# Reshaping a minibinder for a Phytophthora RXLR effector

The target is an RXLR effector family protein, or possibly one domain of it, from the potato late blight pathogen Phytophthora infestans. Its binding site is mostly helical, with hydrophobic side chains flanked by charged ones and a short loop at one edge.

Target sequence: MLAWESYLSVFNKAHRGKETTLIETLTNQFTTLGTVKLLQEGRKSAPTKKIAEELQLAQFARWYYVGKSEEDLVAMLKLPKHSWREYPNAAVIHAYNKFYNAAE

Starting minibinder, 92 residues: MSEEDLRKEMIKVGKELAKVTVKVRKRDPDIKKLTDEQLEEIGEHFAELVTKKKVEQAERYEGLSKEEIKELSKKWFIEGWKEGLKEAEKEQ

Modelled complex:
């Protein structure tokens, strides 16, 4: 059994619906980039770390389901095409790539 | 777990989530500034998520029904959220 099925199953069981609704609300009010920044900041604080991580996985699952590529994320995060790895928000793209590879 | 444990946890989580939200808004000029009403809407959505999680853990709280946990968790989360918004405006 691939890690993807186990990973997605645990995610869906624990966080379905409410997390997706909240990600949609945040995206509408903060944009995608603003939501990424919010969740990254939330991961830095102990009281909010678990919630931010769960929401970040919900955001990654949405991106994966609609087929967002690494290039799409670079554009969405307003990062330079050739040097995006040098920026703090690159950490999110690296995390998404790990999620993507585990989901395959 | 006690009712007081629930209160402390919900106020702390609500407060910190509000602070993070305002901090991110203030830090980035490209992010649209949110009205107080929009911040309240975000807080309500966070409250729904966190409260649902606590209702699912209702058996861990001695002497509280699921309805009491639902009401108290939301009440205290929102109390913390509002407090956090006020604190974040004082922080530069």
């Amino acid at each position: 059994m691939l890690a993807w099925e186990s990973y997605l199953s645990v995610f869906n069981k624990a966080h379905r619906g409410k997390e997706t609704t909240l990600i949609e609300t945040l995206t509408n009010q903060f944009t995608t980039l603003g939501t990424v920044k919010l969740l990254q900041e939330g991961r830095k604080s102990a009281p909010t770390k678990k919630i931010a991580e769960e929401l970040q996985l919900a955001q990654f699952a949405r991106w994966y389901y609609v087929g967002k590529s690494e290039e799409d994320l670079v554009a969405m995060l307003k990062l330079p095409k050739h040097s995006w790895r040098e920026y703090p928000n690159a950490a999110v793209i690296h995390a998404y790539n790990k999620f993507y590879n585990a989901a395959e | 777990m006690s009712e007081e444990d629930l209160r402390k946890e919900m106020i702390k989580v609500g407060k910190e989530l509000a602070k993070v939200t305002v901090k991110v808004r203030k830090r980035d000029p490209d992010i649209k500034k949110l009205t107080d009403e929009q911040l309240e809407e975000i807080g309500e959505h966070f409250a729904e998520l966190v409260t649902k999680k606590k209702v699912e853990q209702a058996e861990r709280y001695e002497g509280l029904s699921k309805e009491e946990i639902k009401e108290l968790s939301k009440k205290w989360f929102i109390e913390g959220w509002k407090e956090g918004l006020k604190e974040a405006e004082k922080e530069q």

All structures and effects on binding here were computed by a model, not measured. Each round mutated the working design, the best binder up to that point, and was compared with it.

## The target loop and central hydrophobic patch

Round 1: carrying E16K, T21Y and F46Q, the binder was probably far weaker than the starting design. Binder Glu16 had hydrogen-bonded to target Ser45, binder Thr21 had touched target Phe30, and binder Phe46 had rested against target Leu22 and Leu55. The variant could not be placed reliably, leaving charge reversal, added bulk and lost hydrophobic contact all suspect.

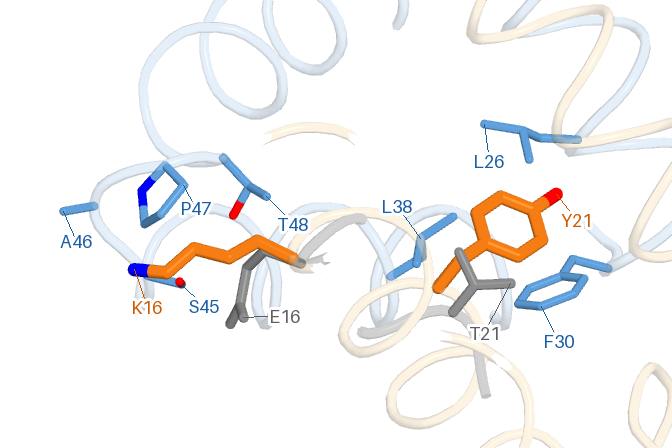
E16K and T21Y overlaid on the earlier pose near target Phe30, Leu38 and Ser45, with old side chains gray, new ones orange and target residues blue. These views use one predicted model apiece and draw its polar contacts as dashes; the discussion ignores those that don't recur across predictions.

Round 2 brought E16N and I31E, and the prediction was much worse binding, with no dependable pose. Binder Ile31, in the loop between helices 1 and 2, had lain against target Phe30 and Gly34. A carboxylate plausibly suited that greasy surface poorly, though the uncharged Asn16 may also have contributed.

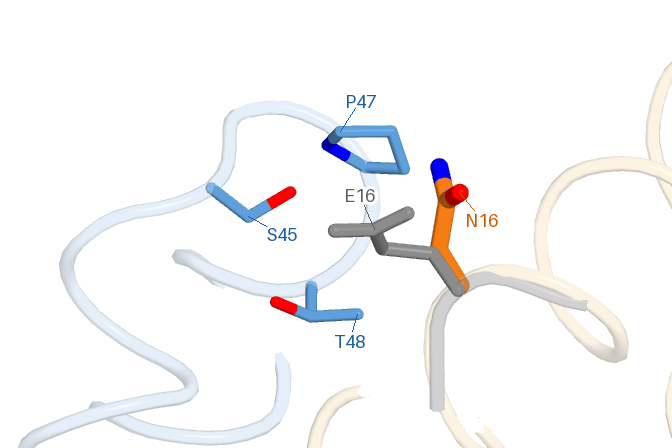
E16N overlaid on the earlier pose beside target Ser45, Pro47 and Thr48.

In round 3, the Q38D and V50A variant was predicted to perform far below the working design. In binder helix 2, Gln38 had contacted target Gln29, while Val50 only grazed target Ile51. These modest contacts did not explain why the pose became uncertain.

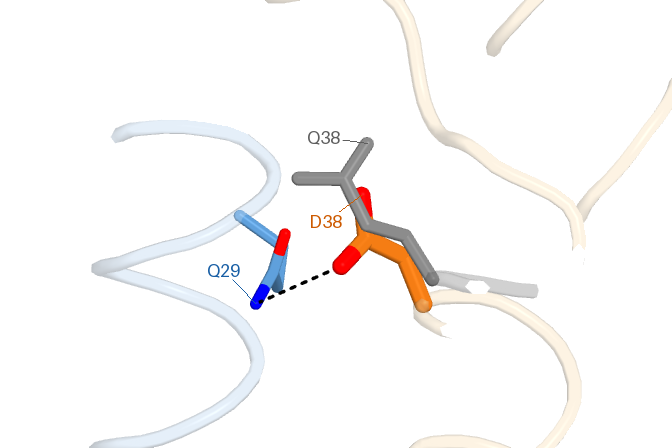
Q38D beside target Gln29.

In round 4, E16A and T21Q sharply reduced predicted binding. Binder Ala16 still touched target Pro47 but lost Ser45 and Thr48, as a methyl group cannot hydrogen-bond or reach far. Binder Gln21 kept contact with target Phe30, while binder Val24 lost it.

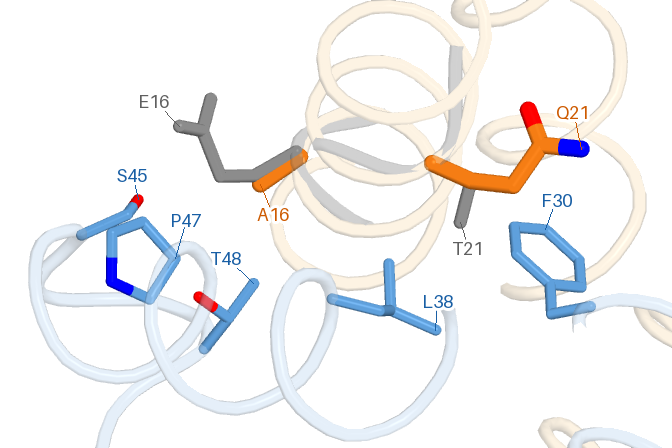
E16A and T21Q with target Phe30, Leu38, Ser45, Pro47 and Thr48.

Round 5: with V20I, I31F and H45T, the binder was probably much weaker, and its placement was unresolved. Binder Val20 had nestled against target Leu38, Glu41 and Gly42, and binder His45 against target Leu22 and Thr25. Larger side chains at 20 and 31 may have crowded the target helix, where glycines allow close approach.

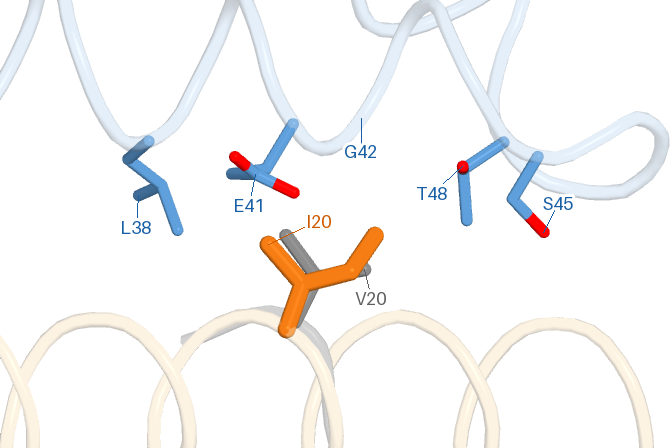
V20I near target Leu38, Glu41 and Gly42.

## The charged rim and helix 2

Round 6 combined R27N, I42R and E48T, which were expected to bind far worse and gave no trustworthy pose. Binder Arg27 and Glu48 had formed salt bridges with target Glu41 and Lys18, respectively. The mutations removed those charges and put another where binder Ile42 had met target Leu26, Gln29 and Phe30. Any of these could have been costly.

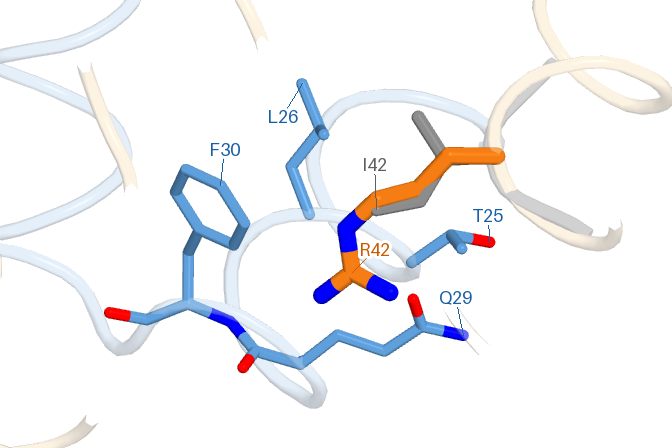
I42R overlaid on the earlier pose near target Leu26, Gln29 and Phe30.

In round 7, the E16F, T21N and K52H variant fell far short of the working design in predicted binding. Binder Phe16 could not reproduce glutamate's hydrogen bond, and His52 was shorter than the lysine that had lain along target Lys18. With no reliable pose, the cause stayed open.

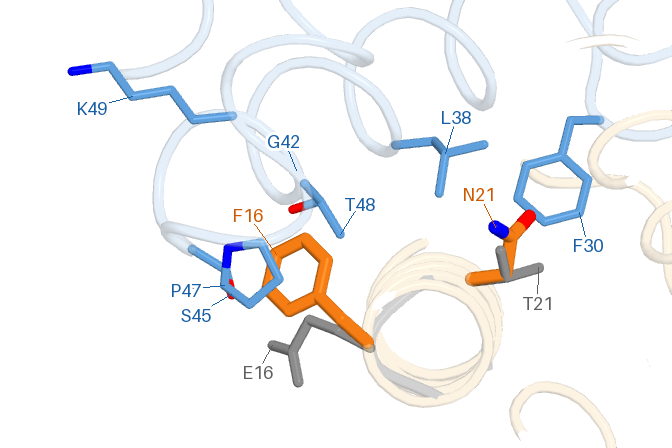
E16F and T21N overlaid on the earlier pose near target Phe30, Ser45 and Pro47.

In round 8, K12E, Q38D and H45Q boosted predicted binding, and all were carried forward. Binder Glu12 kept the contact with target Pro47, Asp38 added a backbone hydrogen bond to target Gln29, and Gln45 touched target Thr21 and Leu22. Elsewhere, binder Thr21 traded target Phe30 for Leu38, Leu49 reached target Ile51, and Lys52 formed a salt bridge with target Glu19. The gain may have reflected this broader resettling. Q38D had also appeared in round 3, a reminder that a shared outcome cannot judge one mutation.

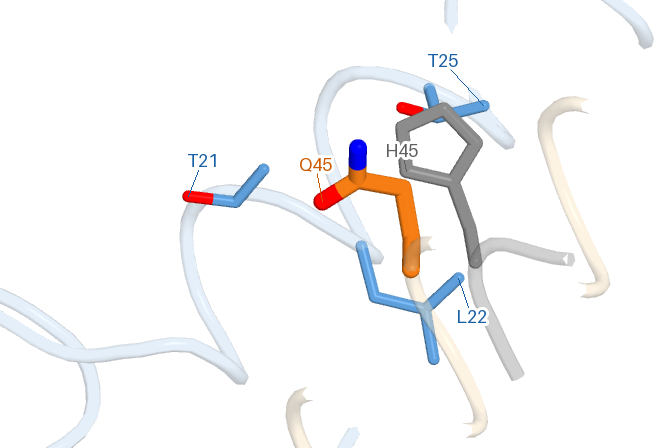
H45Q with target Thr21, Leu22 and Thr25.

## The binder loop and the flanking helices

Round 9: carrying V24I and K32F, the binder was probably far weaker than the new working design. Binder Ile24 added target Leu38 to its contacts, and Phe32 settled against target Phe30 and Gly34, where lysine had made only glancing contact. However, binder Ile31 lost target Gly34, Thr21 lost target Leu38, and Glu16 lost its hydrogen bond. The extra bulk may have displaced existing contacts.

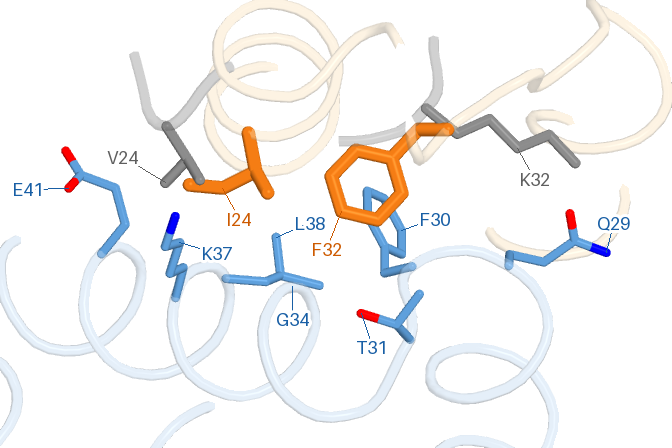
V24I and K32F with target Phe30, Gly34, Lys37, Leu38 and Glu41.

Round 10 paired G14I with E16K, and modelled binding was much worse, without a credible pose. Binder Gly14 had no steady target contact, so isoleucine might have disturbed the binder's own fold. Lys16 again reversed the charge facing the target loop.

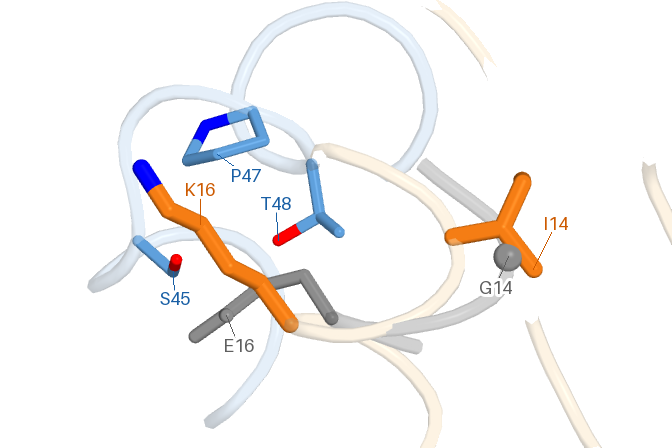
E16K and G14I overlaid on the earlier pose near target Ser45, Pro47 and Thr48.

In round 11, the E16D, K23F and E48K variant was computed to perform far worse and could not be positioned reliably. Binder Asp16 kept the charge but shortened the reach. Phe23 could not replace lysine's salt bridge to target Glu41, and Lys48 put a positive charge by target Lys18, plausibly turning attraction into repulsion.

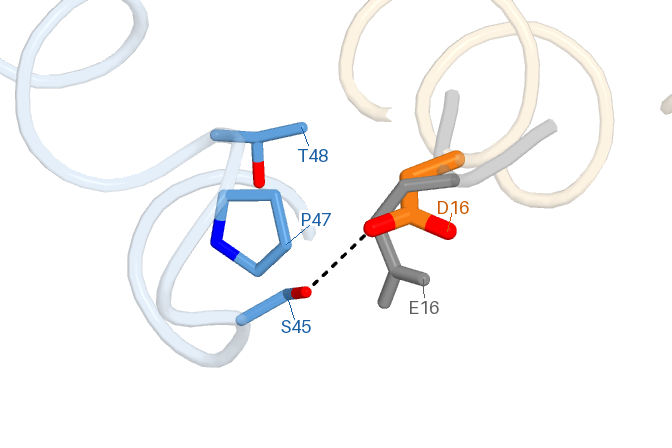
E16D beside target Ser45, Pro47 and Thr48.

In round 12, I31Y and L49N greatly reduced predicted binding and left the pose uncertain. Tyrosine may have been too large beside target Phe30 and Gly34. Binder Leu49 had touched target Lys18, Glu19 and Ile51, and asparagine offered less hydrophobic surface for them.

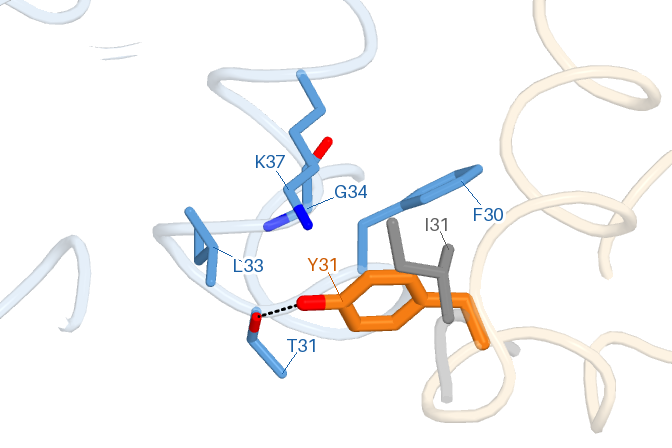
I31Y near target Phe30, Gly34 and Lys37.

Round 13: with I31L and I42V, the binder was probably stronger, and it became the working design. Binder Leu31 kept target Phe30 and Gly34 and added Leu38, suggesting that leucine's branching fitted this patch better. The smaller Val42 only brushed the target, while binder Lys32 gained a hydrogen bond to target Gln29. Neither mutation was tested alone. Binder Glu16 and Asp38 lost their hydrogen bonds, so those bonds appeared dispensable.

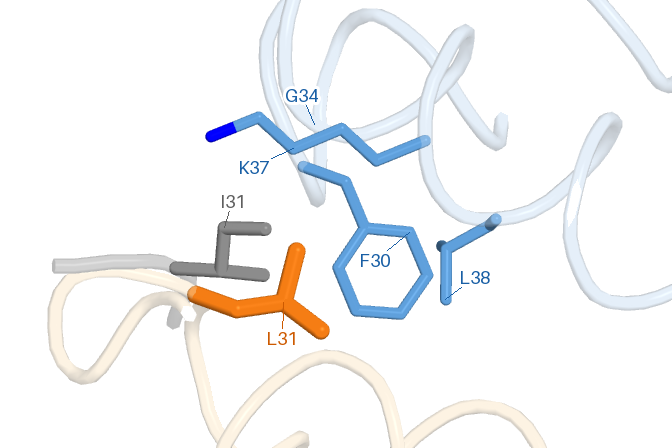
I31L with target Phe30, Gly34, Lys37 and Leu38.

Round 14 introduced D28N, L34M and K52R, and the forecast was worse binding. Binder Asn28 replaced a salt bridge to target Lys37 with a hydrogen bond, Met34 kept target Gln29 and Phe30, and Arg52 exchanged contact with target Lys18 for a salt bridge to Glu19. Binder Val20, Thr21 and Leu31 all lost target Leu38, which may have outweighed the polar gains.

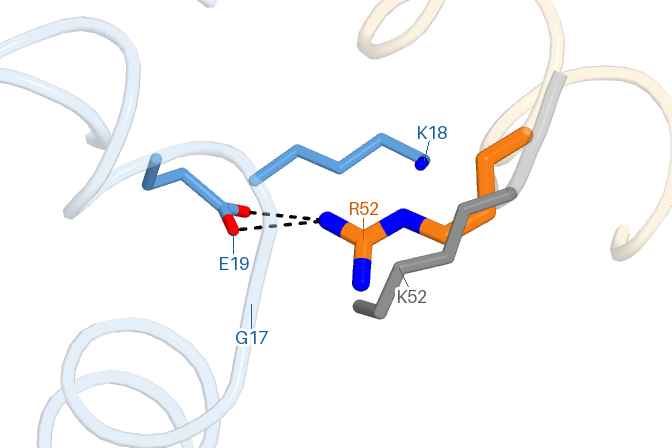
K52R with target Lys18 and Glu19.

In round 15, the T21I, V24I and L49E variant was predicted to trail the working design badly, with no convincing pose. Binder Thr21 and Val24 had both touched target Leu38, where isoleucines may have been too bulky. Glu49 brought negative charge to a position beside target Glu19 and Ile51.

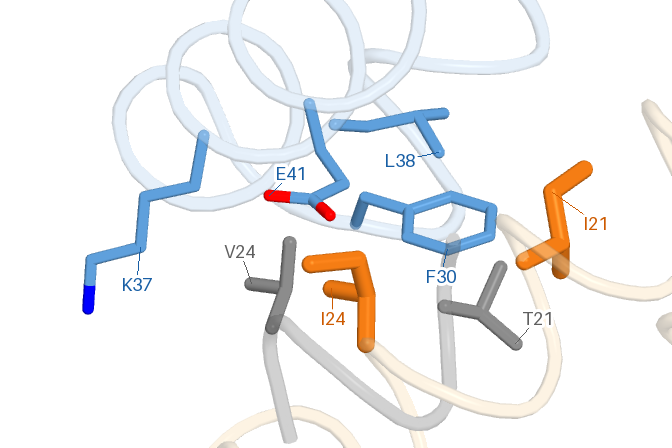
V24I and T21I near target Phe30, Lys37, Leu38 and Glu41.

In round 16, E12Q, R27K and L49M lowered predicted binding. Binder Gln12 still touched target Pro47, but the shorter Lys27 lost arginine's salt bridge to target Glu41. Met49 gained target Leu22 and Leu55 while leaving Lys18. Binder Val20 and Thr21 again lost target Leu38, which may have mattered alongside the missing salt bridge.

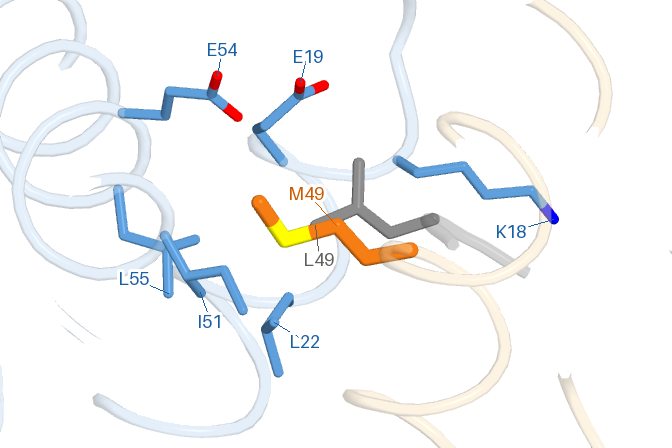
L49M with target Glu19, Leu22, Ile51 and Leu55.

## The whole interface

The best design came from round 13 and carried K12E, I31L, Q38D, I42V and H45Q. Its interface was modelled with confidence, and it was predicted to bind far better than the starting design.

Final sequence: MSEEDLRKEMIEVGKELAKVTVKVRKRDPDLKKLTDEDLEEVGEQFAELVTKKKVEQAERYEGLSKEEIKELSKKWFIEGWKEGLKEAEKEQ

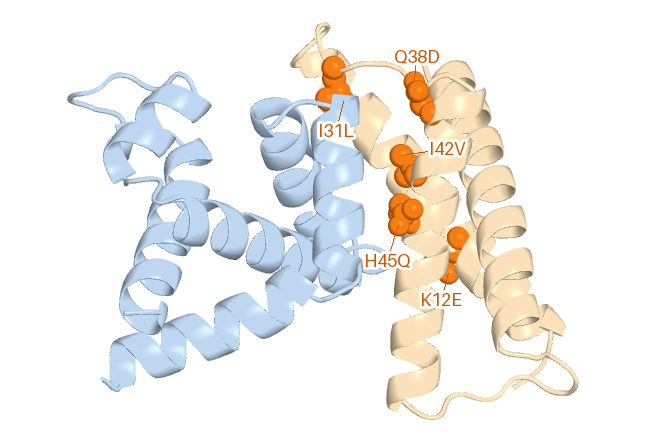
The final complex, with the target pale blue, the binder pale orange and side chains that differ from the start as orange spheres.

Although mutations were always tested together, the predictions favored compact binder side chains around target Leu38 and Phe30: Val20, Thr21, Val24 and Leu31, with Leu34 nearby. At the rim, they favored binder Arg27, Asp28 and Lys53 opposite target Glu41, Lys37 and Glu54. Binder Leu49 supplied hydrophobic contact with target Ile51, Glu48 lay beside target Lys18, and polar Lys32 and Glu41 hydrogen-bonded to target Gln29. Glutamate was preferred at binder position 16, since every variant replacing it fared much worse.

The predictions argued against enlarging binder positions 20, 21 and 24, placing aromatic or charged groups at 31, making 49 polar, and removing the rim's complementary charges. Above all, they favored keeping close contact with target Leu38 over adding contacts elsewhere.